Shaping a minibinder for a Nesterenkonia phosphatase

The target is a low molecular weight phosphatase family protein from an unclassified Nesterenkonia, or possibly one domain of it: MADQFTILTICTGNICRSPAMERLLAHRLAAAGNIRVRGAGVFAHDGEEMKEPMRRRVADYGADAEGTAGRQVDAALIDEADLILTATREHRRELLRHAPDAGHRIFTLREAARLMRTLTPGTLEAADAGQLATDRLAALVPLLDEARVSGVSGGSDDDILDPYMMGEDAYDESFAQLRAPIEELTAVIGV

The starting design is a 64-residue minibinder: GLTPEEEEMLDDLVDIVEIYERRKAALEAAGDEEAEEQDRELFRRVFREDMRKFIRMVEKRLQQ

Folding the sequences together gives this model.
């Protein structure tokens, strides 16, 4: 029985940023096996599908844009997740108020990519002796946590723009901000 | 009146209020005053931000 690795993506409403993060991650990691990506919100629009402008961008990327439904984050979802990626620093702070012991595995998406770039080349390969993407992800999480403790905050550069109700240009910017770090992270993981 | 897009945004704003009222009722029933205060602050931030966006959308249309 192969170990499953669960990634949880988080934004406010779970109708724009975190469902896009979820579907792009799922798309990029599809060949890996045993990886599950789920989305939720800290103040979720329960049952509501991803907003059409973001669905369009996810579909244009080539990922599955259909069938999402807004979901409120709870303790069970947090406990199940091996890695939690939030759209903003405030989302991370909100999760920590309810799950203070989970901080070592919660990062903003952009922070995770930034921290990964600071790792000594070859560090992940040395830590991840296995061939499986799940093993590489499991090895990555503590390395990112260690890098954050010793590193400097990215400040507002770690936040993904909330495009909700802000028009097409905001959706373009928000999508670019979530796309790049996902591509960076999955390139290291999903060989 | 409002455009269909503006009506959709208004519906979403109403959803935010309804979601808050349900969460408030549950937290009051649990007696968790700290959680209730924290959730109220989150609601205020979410609602205020989205309301400002809605108002800007309507103002832009009316200025044209």
């Amino acid at each position: 029985m192969a170990d499953q690795f669960t990634i949880l993506t988080i934004c406010t409403g779970n109708i724009c940023r975190s469902p896009a993060m979820e579907r792009l991650l799922a798309h990029r990691l599809a060949a890996a096996g045993n990886i599950r990506v789920r989305g939720a919100g800290v103040f979720a629009h329960d049952g509501e599908e991803m907003k059409e402008p973001m669905r369009r961008r996810v579909a244009d990327y080539g990922a599955d844009a259909e069938g999402t439904a807004g979901r409120q984050v709870d303790a069970a979802l947090i406990d199940e997740a091996d890695l939690i990626l939030t759209a903003t620093r405030e989302h991370r702070r909100e999760l920590l108020r309810h799950a203070p012991d989970a901080g070592h595995r919660i990062f903003t998406l952009r922070e995770a990519a930034r921290l990964m770039r600071t790792l000594t080349p070859g560090t992940l390969e040395a830590a991840d002796a296995g061939q499986l993407a799940t093993d590489r992800l499991a090895a990555l999480v503590p390395l990112l946590d260690e890098a954050r403790v010793s590193g400097v905050s990215g400040g507002s550069d770690d936040d993904i723009l909330d495009p909700y109700m802000m028009g097409e240009d905001a959706y373009d910017e928000s999508f670019a901000q979530l796309r790049a770090p996902i591509e960076e992270l999955t390139a290291v993981i999903g060989v | 009146g409002l455009t269909p897009e503006e009506e959709e945004m208004l519906d979403d704003l109403v959803d935010i209020v309804e979601i808050y009222e349900r969460r408030k009722a549950a937290l009051e029933a649990a007696g968790d005053e700290e959680a209730e205060e924290q959730d109220r602050e989150l609601f205020r931030r979410v609602f205020r931000e989205d309301m400002r966006k809605f108002i800007r959308m309507v103002e832009k249309r009316l200025q044209q």

The site on the target is mostly loops. These supply Thr12, a stretch from Val42 to His45, the nearby Glu48 and Lys51, Gln72, and a segment holding Asp162, Tyr164, Met165 and Met166. Target helices add Glu90, Glu94 and Arg97. The binder faces this surface with its first and second helices.

All structures and binding outcomes here are computed, not measured. Each trial makes one swap in the binder and is compared with the working design, meaning the best design up to that point.

1. What does D15R do to binding? It is predicted to enhance it. The binder's Asp15, on the first helix, sits close to the target's Glu48, so negative charge faces negative charge. Arginine reverses the charge and forms a salt bridge with that same glutamate. Turning a repulsion into an attraction is the likely source of the gain, and Arg15 enters the working design.

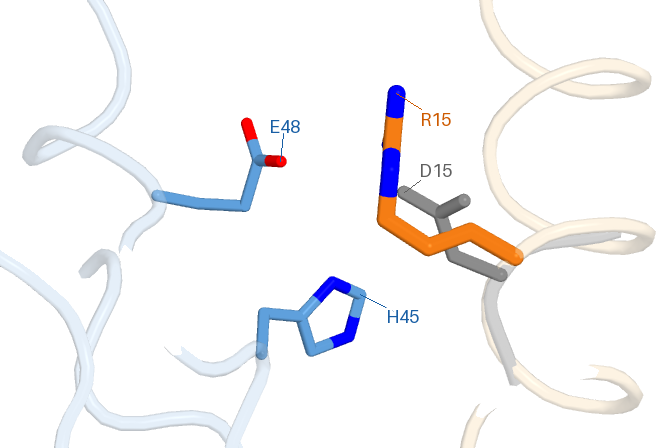
D15R beside the target's His45 and Glu48, with the old side chain in gray, the new one in orange and target residues in blue. The close-ups each come from a single predicted structure, whose polar contacts are dashed; some don't hold up in repeat predictions, and the text doesn't count them.

2. How does R15F look for binding? Very poor: predicted binding deteriorates sharply. Phenylalanine lies against the target's His45 and Glu48, but its uncharged ring cannot keep the salt bridge that arginine makes. The new packing appears to be a weak substitute, perhaps because it also puts a nonpolar surface against a carboxylate that prefers water or a polar partner. Arg15 stays.

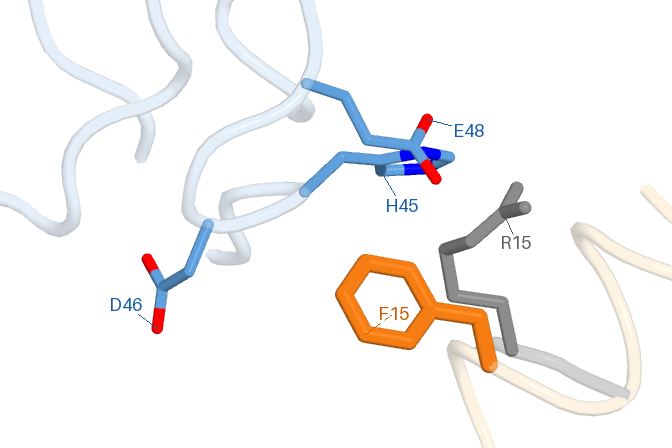
R15F with the target's His45, Asp46 and Glu48.

3. Would you expect V46I to destabilise the complex? No, the modelled complex is stabilised. The binder's Val46, on the second helix, rests on the target's Thr12 and Phe43, and isoleucine keeps the same partners. Elsewhere, the binder's Leu13 comes to touch the target's Met165 and its Glu49 is no longer close to the like-charged Asp162, although its Ile16 loses contact with the target's Phe43. Isoleucine has valine's branched shape with one more carbon, so it may fill the space more snugly, and the shifts around it may contribute too. Ile46 is carried forward.

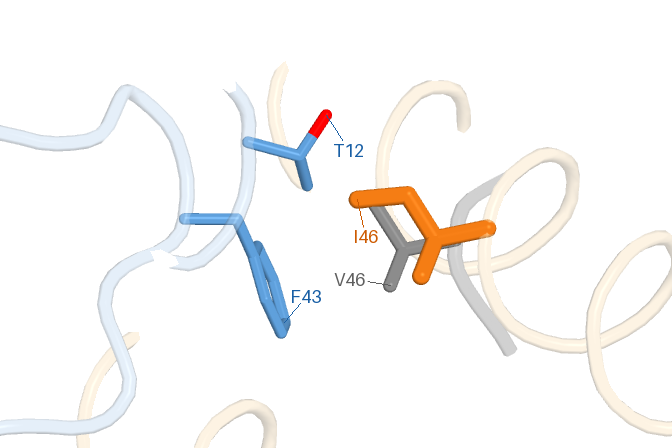
V46I with the target's Thr12 and Phe43.

4. Does M9Q improve, impair or maintain binding? It likely maintains it, by the prediction. Met9, early in the binder's first helix, leans on the target's Met165, and glutamine, which is of similar length but polar, does the same. The binder's Ile16 and Gln38 also pick up contacts with the target's His45 and Arg97, respectively, without any clear benefit. This spot does not seem to demand a hydrophobic side chain. The working design keeps Met9.

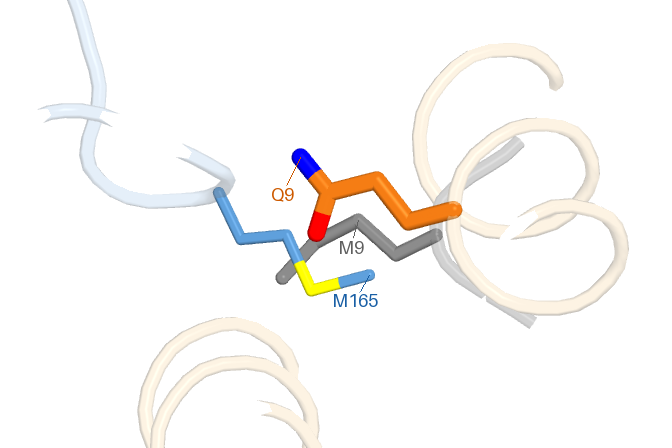
M9Q with the target's Met165.

5. Does L42R make a better binder, a worse one or an equivalent one? A much worse one, as modelled. Leu42, on the binder's second helix, packs against the target's Phe43. Arginine still touches that ring, reaches the target's Val42 and adds a salt bridge to its Glu94, so the contacts alone do not explain the drop. One possibility is that placing a charge against this hydrophobic patch costs more than the salt bridge returns. Leu42 is retained.

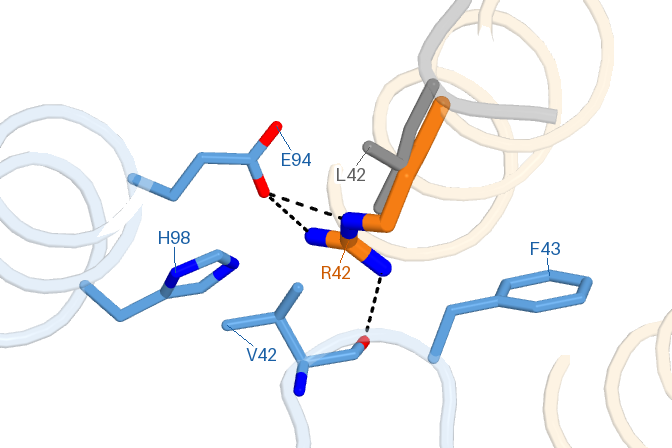
L42R with the target's Val42, Phe43, Glu94 and His98.

6. What is the consequence of R23Y for binding? Predicted binding is greatly reduced. Arg23, on the binder's first helix, lies along the target's Phe43 while hydrogen bonding to Gln72 and to the backbone of Val42. Tyrosine preserves the Phe43 contact and the bond to Gln72, but loses the backbone bond.

   The effects spread further. The binder's Met9 and Leu13 leave the target's Met165, and its Leu42 leaves the target's Phe43, while its Ile16 and Gln38 find new contacts with Met165 and Arg97, respectively. This suggests that arginine's reach and hydrogen bond donors help seat the whole binder in a way that a rigid ring cannot. Arg23 remains.

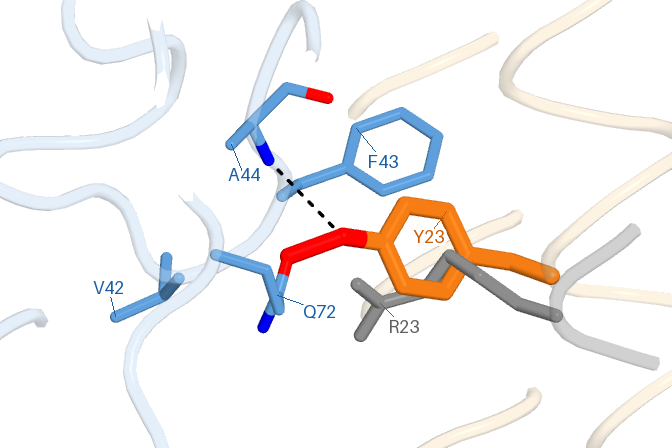
R23Y with the target's Val42, Phe43, Ala44 and Gln72.

7. How does F54Y look for binding? Unremarkable, with predicted binding about the same. Phe54, on the binder's second helix, only grazes the target's Met165, and tyrosine makes no lasting contact with the target. With so little interaction to begin with, an added hydroxyl presumably has little to help or disturb. The working design keeps Phe54.

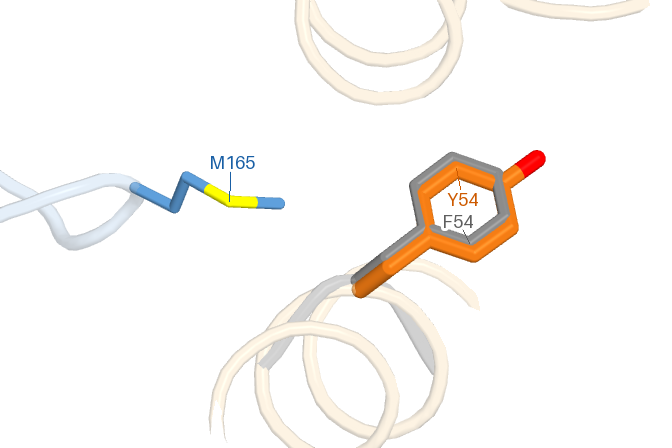
F54Y with the target's Met165.

8. Would you expect R45H to destabilise the complex? No, its computed stability stays about the same. Arg45, on the binder's second helix, forms salt bridges with the target's Glu90 and Glu94, but it also lies near the positive Arg97. Histidine, shorter and mostly neutral, replaces all this with a hydrogen bond to Glu90, and the binder's Gln38 comes to rest against Arg97. The lost attraction and the relieved repulsion may roughly cancel. Arg45 is kept.

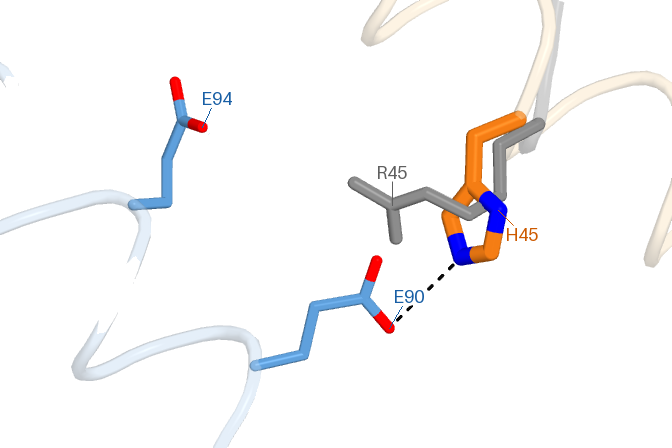
R45H with the target's Glu90 and Glu94.

9. Does R15Y improve, impair or maintain binding? The prediction is that it impairs it. Tyrosine at this first-helix position packs against the target's His45 and gives up both the packing and the salt bridge that arginine has with Glu48. The penalty is smaller than with phenylalanine, possibly because the hydroxyl is more at ease in polar surroundings. Aspartate and both aromatic residues all fall short of arginine, which points to positive charge as the useful feature here. Arg15 stays in place.

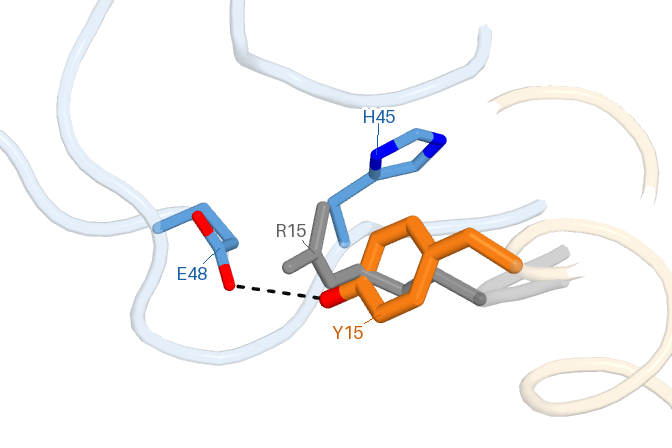
R15Y with the target's His45 and Glu48.

10. Is the I46R variant a better, worse or equivalent binder? It is predicted to be far worse. Isoleucine sits on the target's Thr12 and Phe43, whereas arginine keeps Thr12, leaves Phe43 and hydrogen bonds to His45. The binder's Leu42 also comes away from the target's Phe43, and its Leu13 from Met165. There are apparent compensations: the binder's Ile16 touches His45, its Gln38 bonds to the target's His98, and its Asp50 is no longer near Asp162. Even so, a long, charged side chain seems to disrupt packing that matters more. Ile46 is retained.

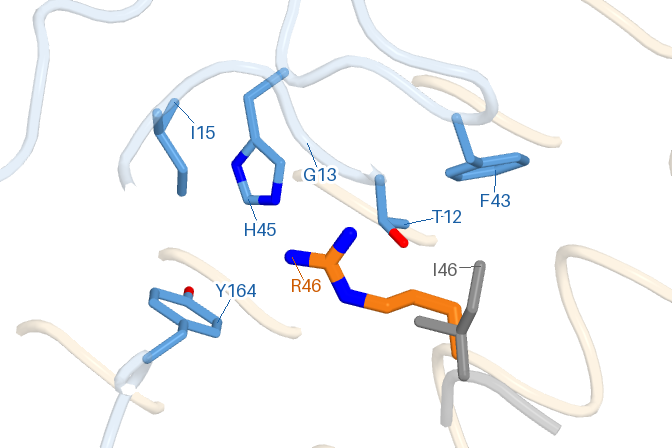
I46R with the target's Thr12, Gly13, Ile15, Phe43, His45 and Tyr164.

11. What does D50G mean for binding? Enhanced binding is the prediction. Asp50, on the binder's second helix, packs against the target's Tyr164 and Met165, but holds its negative charge close to the target's Asp162. Glycine has no side chain, so the repulsion disappears and only a faint touch on Met165 remains. Meanwhile the binder's Lys53 gains a hydrogen bond to the backbone of Asp162, and its Tyr20 meets the target's Phe43.

    Glycine usually makes a helix less stable, but relief from the charge conflict, perhaps with room for a closer fit, seems to outweigh that and the lost packing. Gly50 joins the working design.

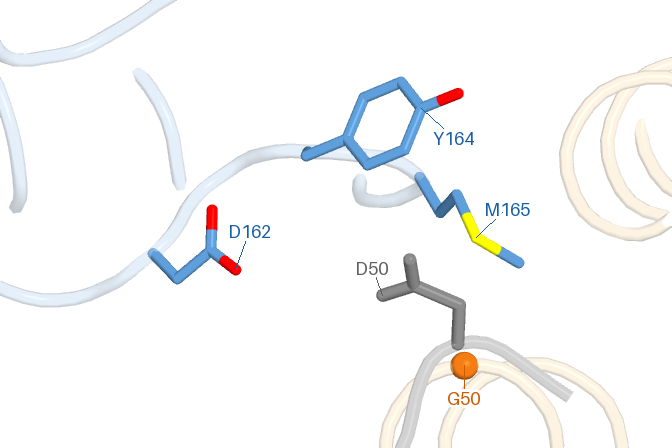
D50G with the target's Asp162, Tyr164 and Met165.

12. How does D12N look for binding? Poor: binding deteriorates in the model. Asp12, on the binder's first helix, hydrogen bonds to the target's Tyr164 and packs against both Tyr164 and Met165. Asparagine is nearly the same size and still touches Tyr164, but the hydrogen bond and the Met165 contact are gone. The binder's Ile16 regains the target's Phe43, which does not make up the difference. A carboxylate is a stronger hydrogen bond acceptor than an amide, and that may be why this acid is useful where those at positions 15 and 50 were not. Asp12 stays.

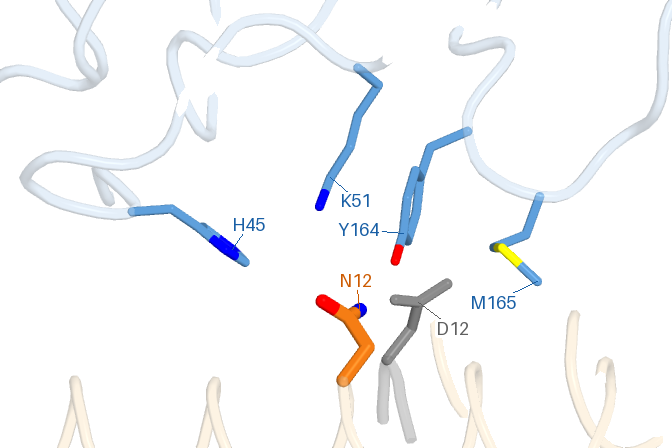
D12N with the target's His45, Lys51, Tyr164 and Met165.

13. Would you expect R23E to destabilise the complex? Yes, the prediction is much worse, and the variant cannot be placed on the target with any confidence. Its contacts are therefore unknown. Glutamate is shorter than arginine and oppositely charged, and it cannot donate hydrogen bonds as arginine can to the target's Gln72 and Val42 backbone. Together with the tyrosine result, this suggests that arginine serves as an anchor. The working design keeps Arg23.

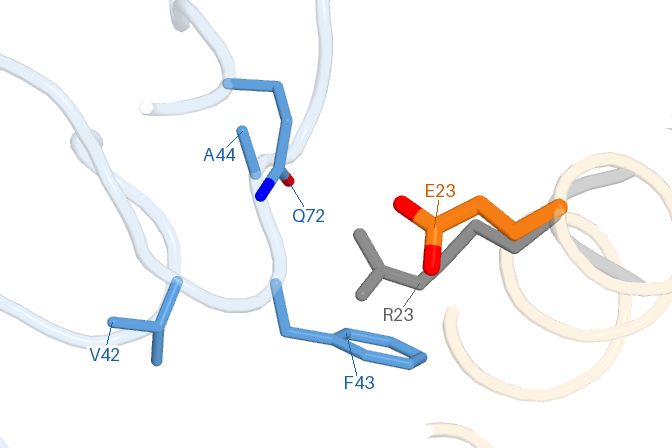
R23E laid onto the earlier design's pose, with the target's Val42, Phe43, Ala44 and Gln72.

14. Does I46M improve, impair or maintain binding? It likely impairs it severely, according to the model. Methionine touches the target's Thr12 and Phe43 just as isoleucine does. The binder's Lys53 loses its bond to the backbone of the target's Asp162, while its Gln38 and Leu42 gain contacts with the target's His98 and Val42, respectively. These changes hardly account for so large a loss. Since valine and isoleucine both fare better than methionine and arginine, the site probably prefers a compact, branched shape to a long, flexible one. Ile46 remains.

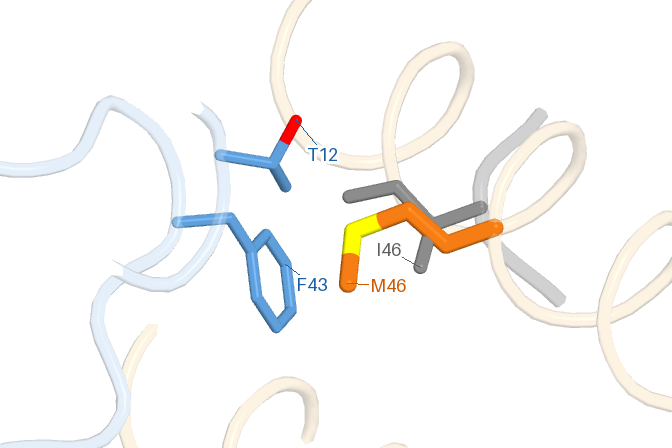
I46M with the target's Thr12 and Phe43.

15. Does K24R give a better, worse or equivalent binder? An equivalent one, as far as the prediction can tell. Position 24 is next to Arg23 on the binder's first helix, yet neither lysine nor arginine there holds a contact with the target. The swap also preserves the charge, so the interface presumably sees little difference. Lys24 is kept.

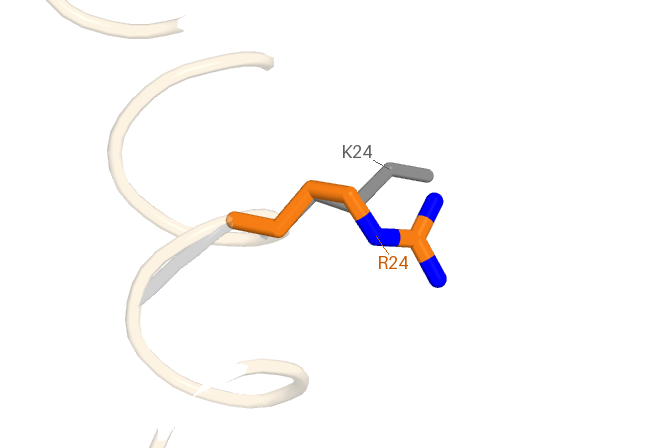
K24R, with no target residue near enough to be drawn.

The best design overall carries D15R, V46I and D50G. It is predicted to bind far better than the starting design, and its interface is modelled with confidence.

Its sequence is: GLTPEEEEMLDDLVRIVEIYERRKAALEAAGDEEAEEQDRELFRRIFREGMRKFIRMVEKRLQQ

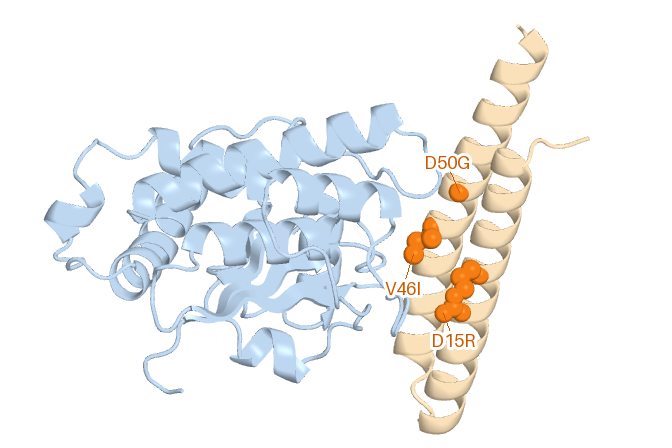
The whole final complex, with the target in pale blue, the binder in pale orange and the side chains that differ from the start as orange spheres.

What does this target want from a binder? The predictions favor close packing around the target's Phe43, supplied by the binder's Ile19, Tyr20, Leu42, Phe43 and Ile46. Within that group they favor leucine over arginine at 42, and a compact, branched hydrophobic side chain at 46, with isoleucine the best of those tried. Beside this cluster they strongly favor arginine at 23, which reaches the target's Gln72 and Val42 backbone.

Around the edges, the predictions favor a positive side chain at binder position 15 to meet the target's Glu48, aspartate at 12 to bond with Tyr164, and glycine over aspartate at 50, near Asp162. The binder's Leu13, Ile16 and Lys53 also hold the target's loop from Asp162 to Met166 in the model, though they were never swapped. Positions 9, 24, 45 and 54 each tolerate the one alternative tried.

The predictions argue against acids facing the target's Glu48 or Asp162, aromatic rings at binder position 15, tyrosine or glutamate at 23, and long, flexible side chains at 46. They also argue against trading a well-packed hydrophobic residue near the target's Phe43 for arginine, even when that adds a salt bridge or hydrogen bond.